# Tuning a helical minibinder against Trichinella PSF2

The starting design was a 63-residue minibinder, modelled with its second and third helices against the probable DNA replication complex GINS protein PSF2 from Trichinella.

Target sequence: MEIEEAEFLAEKQIIEMLPNFKAPVLNLMTVTVGPFNPGVVTKAPLWLALLLCEQNRCRILPPSWLNVESLTEIRSAERAAPIFTKLPNPCFFEISTIILQKFSIEVPNADAVKALFHDILDIRMAKLDSSISAFFGSGSAHAVVNNLTSFEIIRIRSFLSDSLSRLNTLEMSANVNPFTVASASTSTSSTN

Starting binder: SFRRIAERFLRSLVGEGLISEEEARMAFFDFMSLFEFLLQMNPEEESERTMREVEARMRRHLQ

Modelled complex:
């Protein structure tokens, strides 16, 4: 996953930052941020925190779940579960990629956290690949789509778009039953 | 001025059907609020650099 793509996908997610300045509340139509005080943890959308970091006006802090203890528990739960577990953020992979690539100095034991993150990613990708294979191997397969993150939904949408295009001439008579996915999860009409 | 540039940019997006009139009005409010916030925080910074950063953020957000 490219860093710029991760920043775009996770841009509205709330993260914590440490400002080095004092300012009153910033009132936007969709979000209110601040007030800002030097050294006081402030919650902000990722896009704003990144903008302020680029101006050297804040430090971005890792999420409370991006540490060895939390990721060890997440990895264990994901390994044990036959289906997708609920991850602590819908942009879990995007936020982790950004923090570990650009702000690793803010992450205690960053190398250990990176290893745990990659383990979790590998387990999730293997489950995702298995679910996709089961769907195409049987038209009646009930793929579990609960607890998918933004990154995983985008990956499924790409596979479905390619598969539907390749099946176009044959699929008109086939009994392929696509995932029963809420309309908020994917937009199959936008992929054509 | 910056206000005029923001209005022209958002009006072109509405004219192209990329955003609605309401979305443009909301974006204009946030655009102006963010610009004033950044200028107050970095008074020595050139307004052109600040404007380009806000425009880039808005362009990415609205697409």
């Amino acid at each position: 996953m490219e860093i710029e793509e991760a920043e775009f996908l996770a841009e509205k997610q709330i993260i914590e930052m440490l400002p080095n300045f004092k300012a009153p509340v910033l009132n936007l139509m969709t979000v209110t941020v601040g007030p800002f005080n030097p050294g006081v943890v402030t919650k902000a959308p990722l896009w704003l925190a990144l903008l302020l970091c680029e101006q050297n006006r804040c430090r971005i802090l890792p999420p409370s779940w991006l540490n060895v203890e939390s990721l060890t528990e997440i990895r264990s739960a994901e390994r044990a579960a036959p289906i997708f577990t609920k991850l602590p953020n819908p942009c879990f992979f995007e936020i982790s990629t950004i923090i570990l690539q650009k702000f690793s100095i803010e992450v205690p034991n960053a190398d250990a956290v990176k290893a745990l993150f990659h383990d979790i990613l590998d387990i999730r990708m293997a489950k995702l690949d298995s679910s996709i294979s089961a769907f195409f191997g049987s038209g009646s397969a009930h793929a579990v789509v609960n607890n998918l993150t933004s990154f995983e939904i985008i990956r499924i949408r790409s596979f479905l778009s390619d598969s539907l295009s390749r099946l176009n001439t044959l699929e008109m008579s086939a009994n392929v039953n696509p995932f029963t996915v809420a309309s908020a999860s994917t937009s199959t009409s936008s992929t054509n | 001025s910056f206000r005029r540039i923001a209005e022209r940019f958002l009006r072109s997006l509405v004219g192209e059907g990329l955003i609605s009139e309401e979305e443009a009005r909301m974006a204009f409010f946030d655009f102006m609020s963010l610009f004033e916030f950044l200028l107050q925080m970095n008074p020595e910074e050139e307004s052109e650099r600040t404007m380009r950063e806000v425009e880039a953020r808005m362009r990415r957000h609205l697409q």

On binder helix 2, Met26, Phe29 and Asp30 gathered around target Met29, Leu34 and Leu38 met target Trp47 and Leu51, and Phe37 and Met41 lay against the surface around target Phe21. On helix 3, Arg57 and Arg60 formed salt bridges with target Glu11.

Every structure and binding outcome here came from computation, with nothing measured in the lab. Each candidate was compared with the template, meaning the best design up to that point.

## 1. N42T

N42T ranked lower than the starting design. Binder Asn42, in the loop after helix 2, had hydrogen-bonded to target Gln55. Threonine is shorter and branched, so it may have been unable to reach, but the candidate had no reliable pose in which to check.

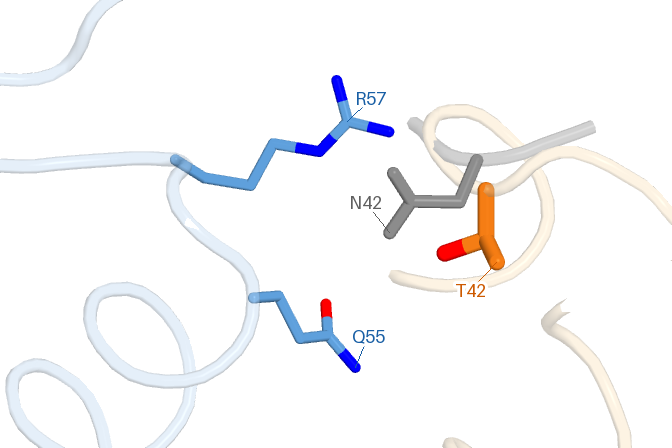
N42T beside target Gln55 and Arg57, with the old side chain in gray, the new one in orange and target residues in blue. Throughout, dashed lines are the polar contacts of just the one model drawn; the text follows the consensus of the predictions, so the two can differ.

## 2. R57D

Predicted binding was reduced by R57D. Binder Arg57 had paired with target Glu11 and rested against Trp47. The new pose was uncertain, but a short, negative side chain would plausibly lose both contacts and repel the glutamate.

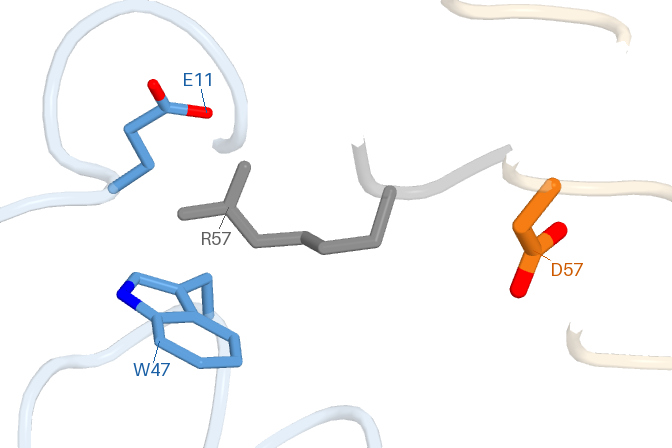
R57D laid onto the earlier design's pose, with target Glu11 and Trp47.

## 3. L38A

L38A underperformed in silico. Binder Leu38 had made a hydrophobic contact from helix 2 to target Leu51. Trimming it to a methyl group probably left a gap, though the complex could not be modelled with confidence.

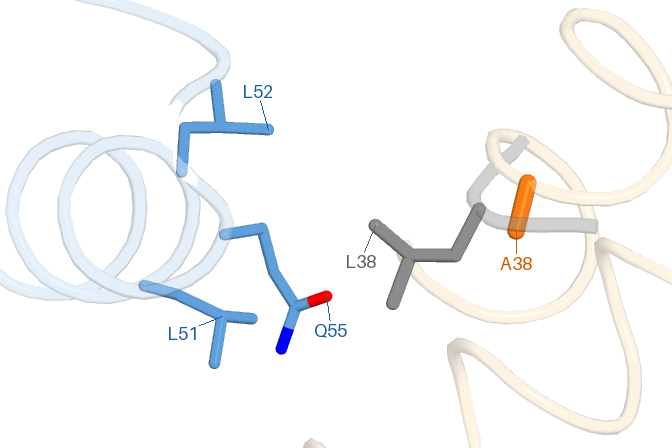
L38A near target Leu51, Leu52 and Gln55.

## 4. F37L

F37L was expected to give a weaker binder. The ring of binder Phe37 had sat among target Phe21, Ala23, Leu26 and Phe36. No dependable pose emerged, but leucine, although also hydrophobic, likely lacked the broad face needed to cover that patch.

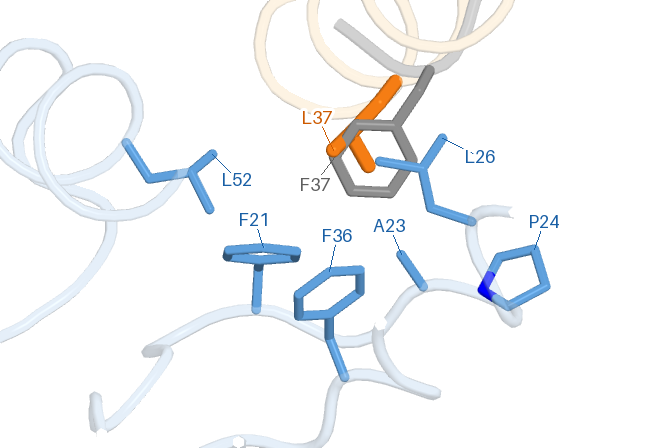
F37L among target Phe21, Ala23, Leu26 and Phe36.

## 5. E53K

E53K improved predicted binding and became the template. On helix 3, binder Glu53 had touched target Leu51 and hydrogen-bonded to Gln55, but it also lay close to the like charge of target Glu54. Lysine only grazed Gln55, so the gain probably came from relieving that repulsion.

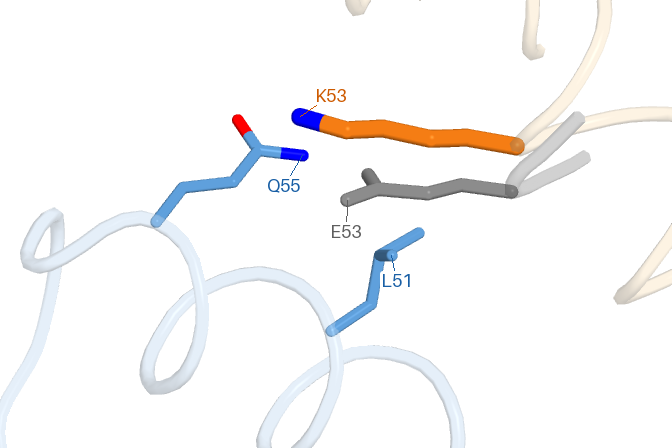
E53K with target Leu51 and Gln55.

## 6. F37L

On the template carrying Lys53, F37L ranked far lower. Binder Phe37 had been contacting target Phe21, Leu26 and Phe36, and with leucine the binder again had no clear placement. The more favorable charge on helix 3 apparently could not make up for the missing ring.

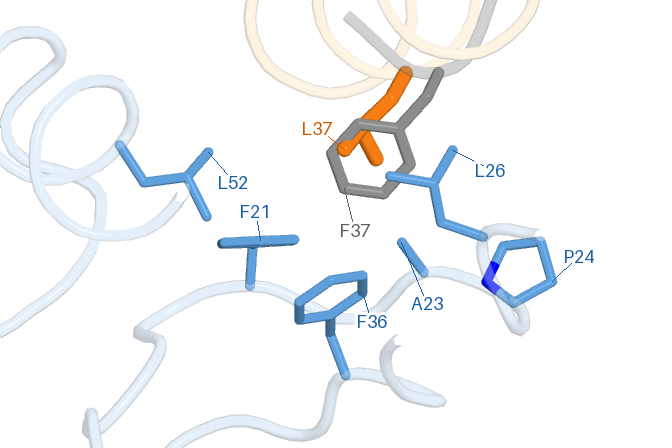
F37L with target Phe21, Leu26 and Phe36 around it.

## 7. F37H

F37H was predicted to be very harmful. Histidine kept a ring at this binder position, but a smaller and more polar one, likely a poor match for target Phe21, Leu26 and Phe36. The pose was too uncertain to show its contacts.

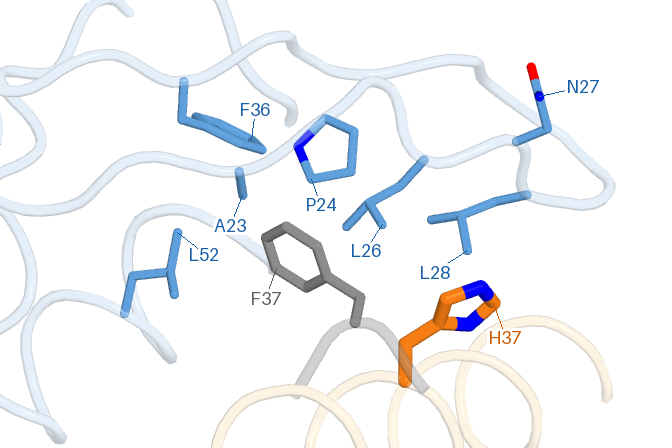
F37H near target Leu26, Phe36 and Leu52.

## 8. L38H

With L38H, predicted binding was sharply reduced. A polar ring replaced the binder leucine that had leaned on target Leu51, and no trustworthy pose resulted. Together with the alanine result, this suggested that the site needed both bulk and nonpolar character.

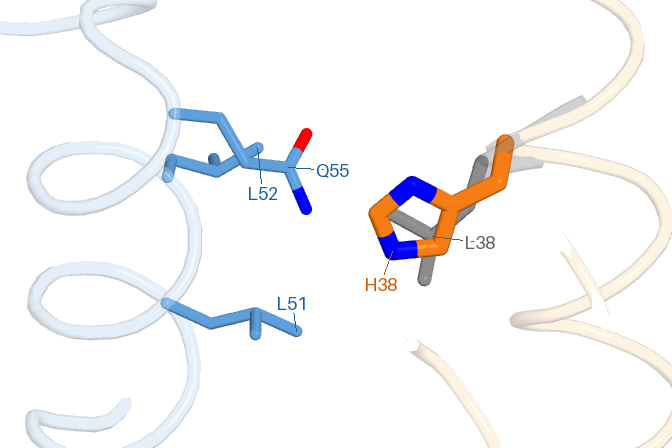
L38H facing target Leu51, Leu52 and Gln55.

## 9. N42Y

N42Y outperformed the template in silico by a wide margin and was carried forward. Binder Asn42 had by now been hydrogen-bonding to both Gln55 and Arg57 of the target. Tyrosine kept those bonds and also packed against both side chains, so the added contact surface was a likely source of the gain.

Elsewhere, binder Ser33 gained a hydrogen bond to the backbone of target Asn27, Phe37 regained target Ala23, and Gln40 reached target Pro24. Binder Arg57 came away from target Trp47.

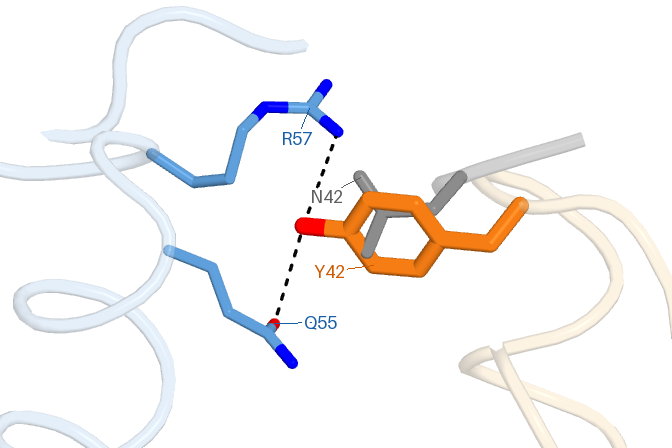
N42Y alongside target Gln55 and Arg57.

## 10. F29L

F29L ranked below the template. On helix 2, binder Phe29 had spanned target Leu28 and Met29, whereas leucine reached only Met29. The smaller side chain presumably covered less of this hydrophobic patch.

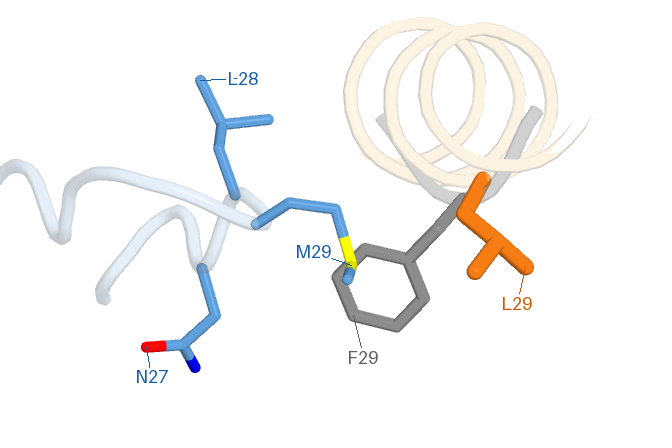
F29L next to target Asn27, Leu28 and Met29.

## 11. H61R

H61R was expected to be a stronger binder, and it became the template. Binder His61, near the end of helix 3, had rested on target Phe8. Arginine preserved that contact and extended to target Glu11, packing against it and forming a salt bridge. Binder Arg57 also picked up target Phe8. A long, positive side chain seemed well suited to an aromatic ring with an acidic neighbor.

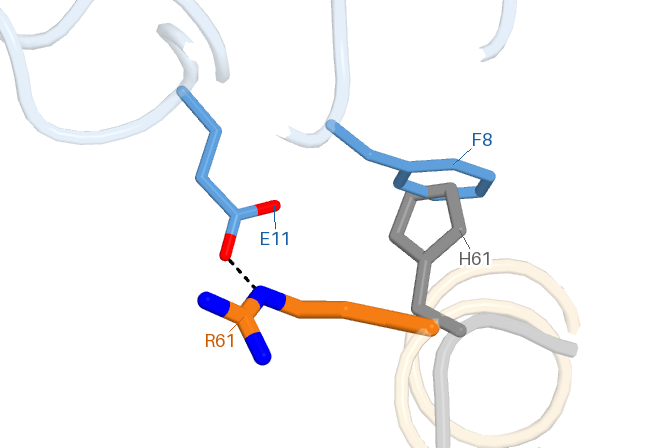
H61R with target Phe8 and Glu11.

## 12. F29D

F29D underperformed badly in silico. Binder Phe29 had lain against target Met29, which the short, charged aspartate scarcely reached. Binder Ser33 also lost its bond to the target Asn27 backbone, and binder Arg57 left target Phe8. Removing the hydrophobic contact may have loosened the wider interface.

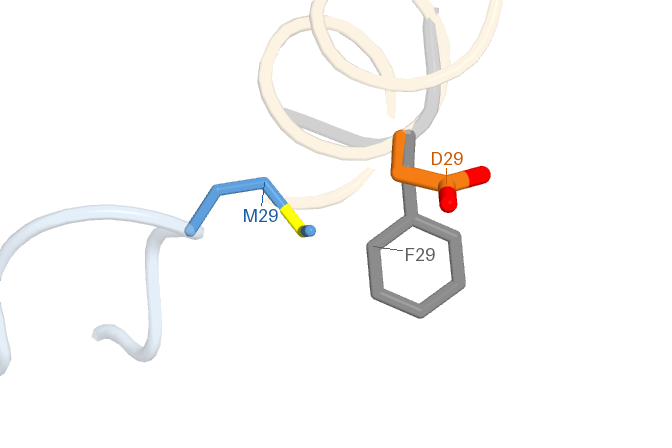
F29D by target Met29, with the old binder laid onto the new pose.

## 13. M41I

M41I left predicted binding essentially unchanged, so the template kept methionine. Binder Met41 had packed against target Phe21 and Arg57. Isoleucine held on to Phe21, while the packing with target Arg57 gave way to a hydrogen bond from the binder backbone. The position appeared to tolerate either hydrophobic shape.

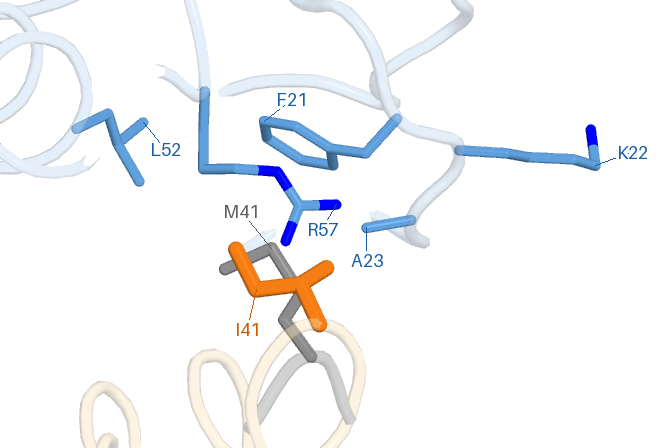
M41I near target Phe21, Leu52 and Arg57.

## 14. F37L

With Lys53, Tyr42 and Arg61 all in place, F37L still ranked lower. This time the contacts could be read: leucine retained target Leu26 and Phe36 but lost Phe21 and Ala23, supporting the idea that it was too small for the patch. Binder Leu34 gained contact with target Leu51, while binder Arg57 lost its salt bridge to target Glu11.

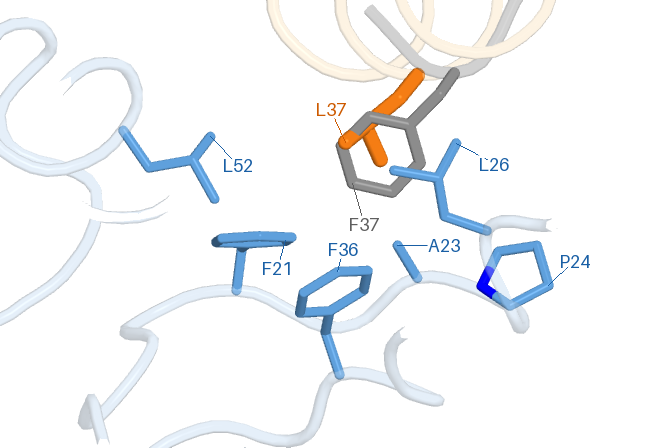
F37L amid target Phe21, Ala23, Leu26 and Phe36.

## 15. I19L

I19L was predicted to be harmless but no help, and it was not kept. Neither side chain at this binder loop position made lasting contact with the target. A hydrogen bond from binder Tyr42 to target Arg57, which came and went between models, reappeared without shifting the ranking.

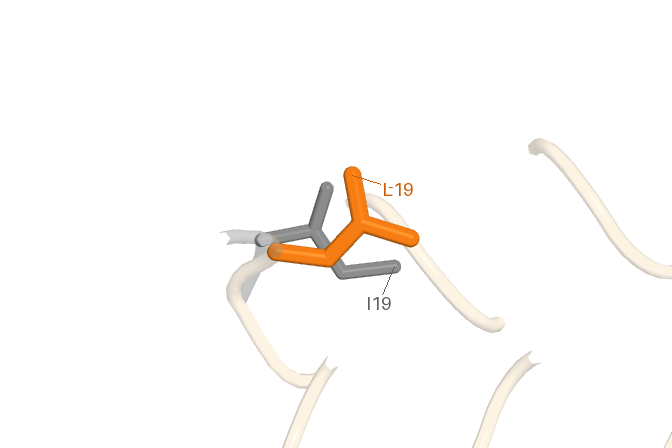
I19L, with no target residue close enough to be drawn.

## 16. A27Y

A27Y was expected to be a much weaker binder. Neither alanine nor tyrosine at this helix 2 position steadily touched the target, and binder Tyr42 and the Met41 backbone even gained hydrogen bonds to target Arg57. The contacts did not explain the drop. The bulky ring may have disturbed the binder's own packing.

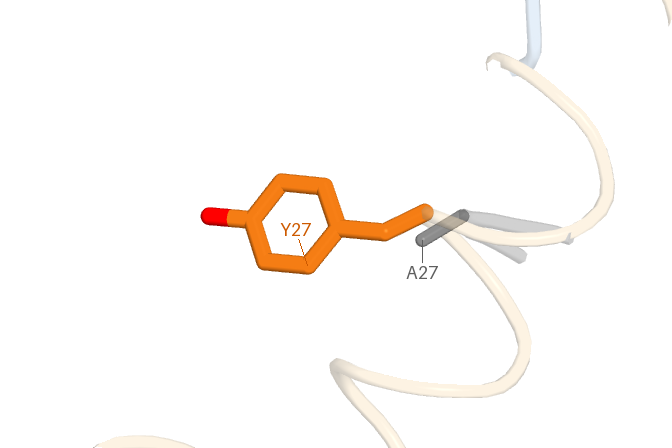
A27Y, with no target residue near enough to appear.

## The final design and what PSF2 wants

The best design was candidate 11, N42Y/E53K/H61R, which ranked far above the start and had a confidently predicted interface.

Final binder: SFRRIAERFLRSLVGEGLISEEEARMAFFDFMSLFEFLLQMYPEEESERTMRKVEARMRRRLQ

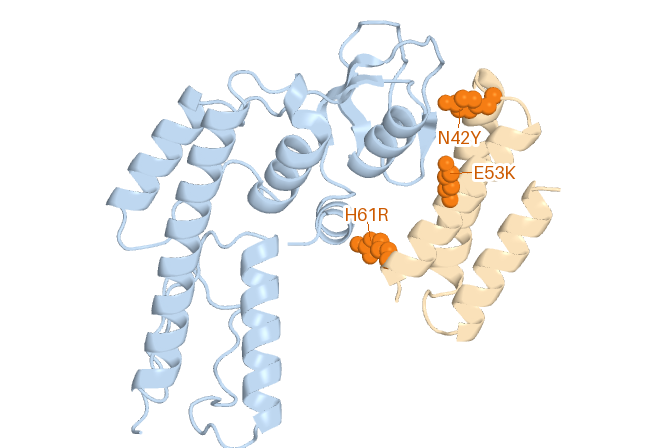
The whole final complex, with the target in pale blue, the binder in pale orange and the side chains that differ from the start as orange spheres.

The predictions favored large hydrophobic side chains along binder helix 2: Phe37 for the patch formed by target Phe21, Ala23, Leu26 and Phe36, Leu38 near target Leu51, and Phe29 against target Met29. Position 41 accepted methionine or isoleucine. In the following loop, tyrosine was preferred at 42, where it could lie against target Gln55 and Arg57.

On helix 3, the models favored positive charge, with arginines at binder positions 57 and 61 meeting target Phe8 and Glu11, and lysine over glutamate at 53. Binder Arg60, never varied, paired with target Glu4 in the final model.

The predictions argued against smaller or more polar residues at binder positions 29, 37 and 38, acidic residues at 53 and 57, threonine at 42, and tyrosine at 27.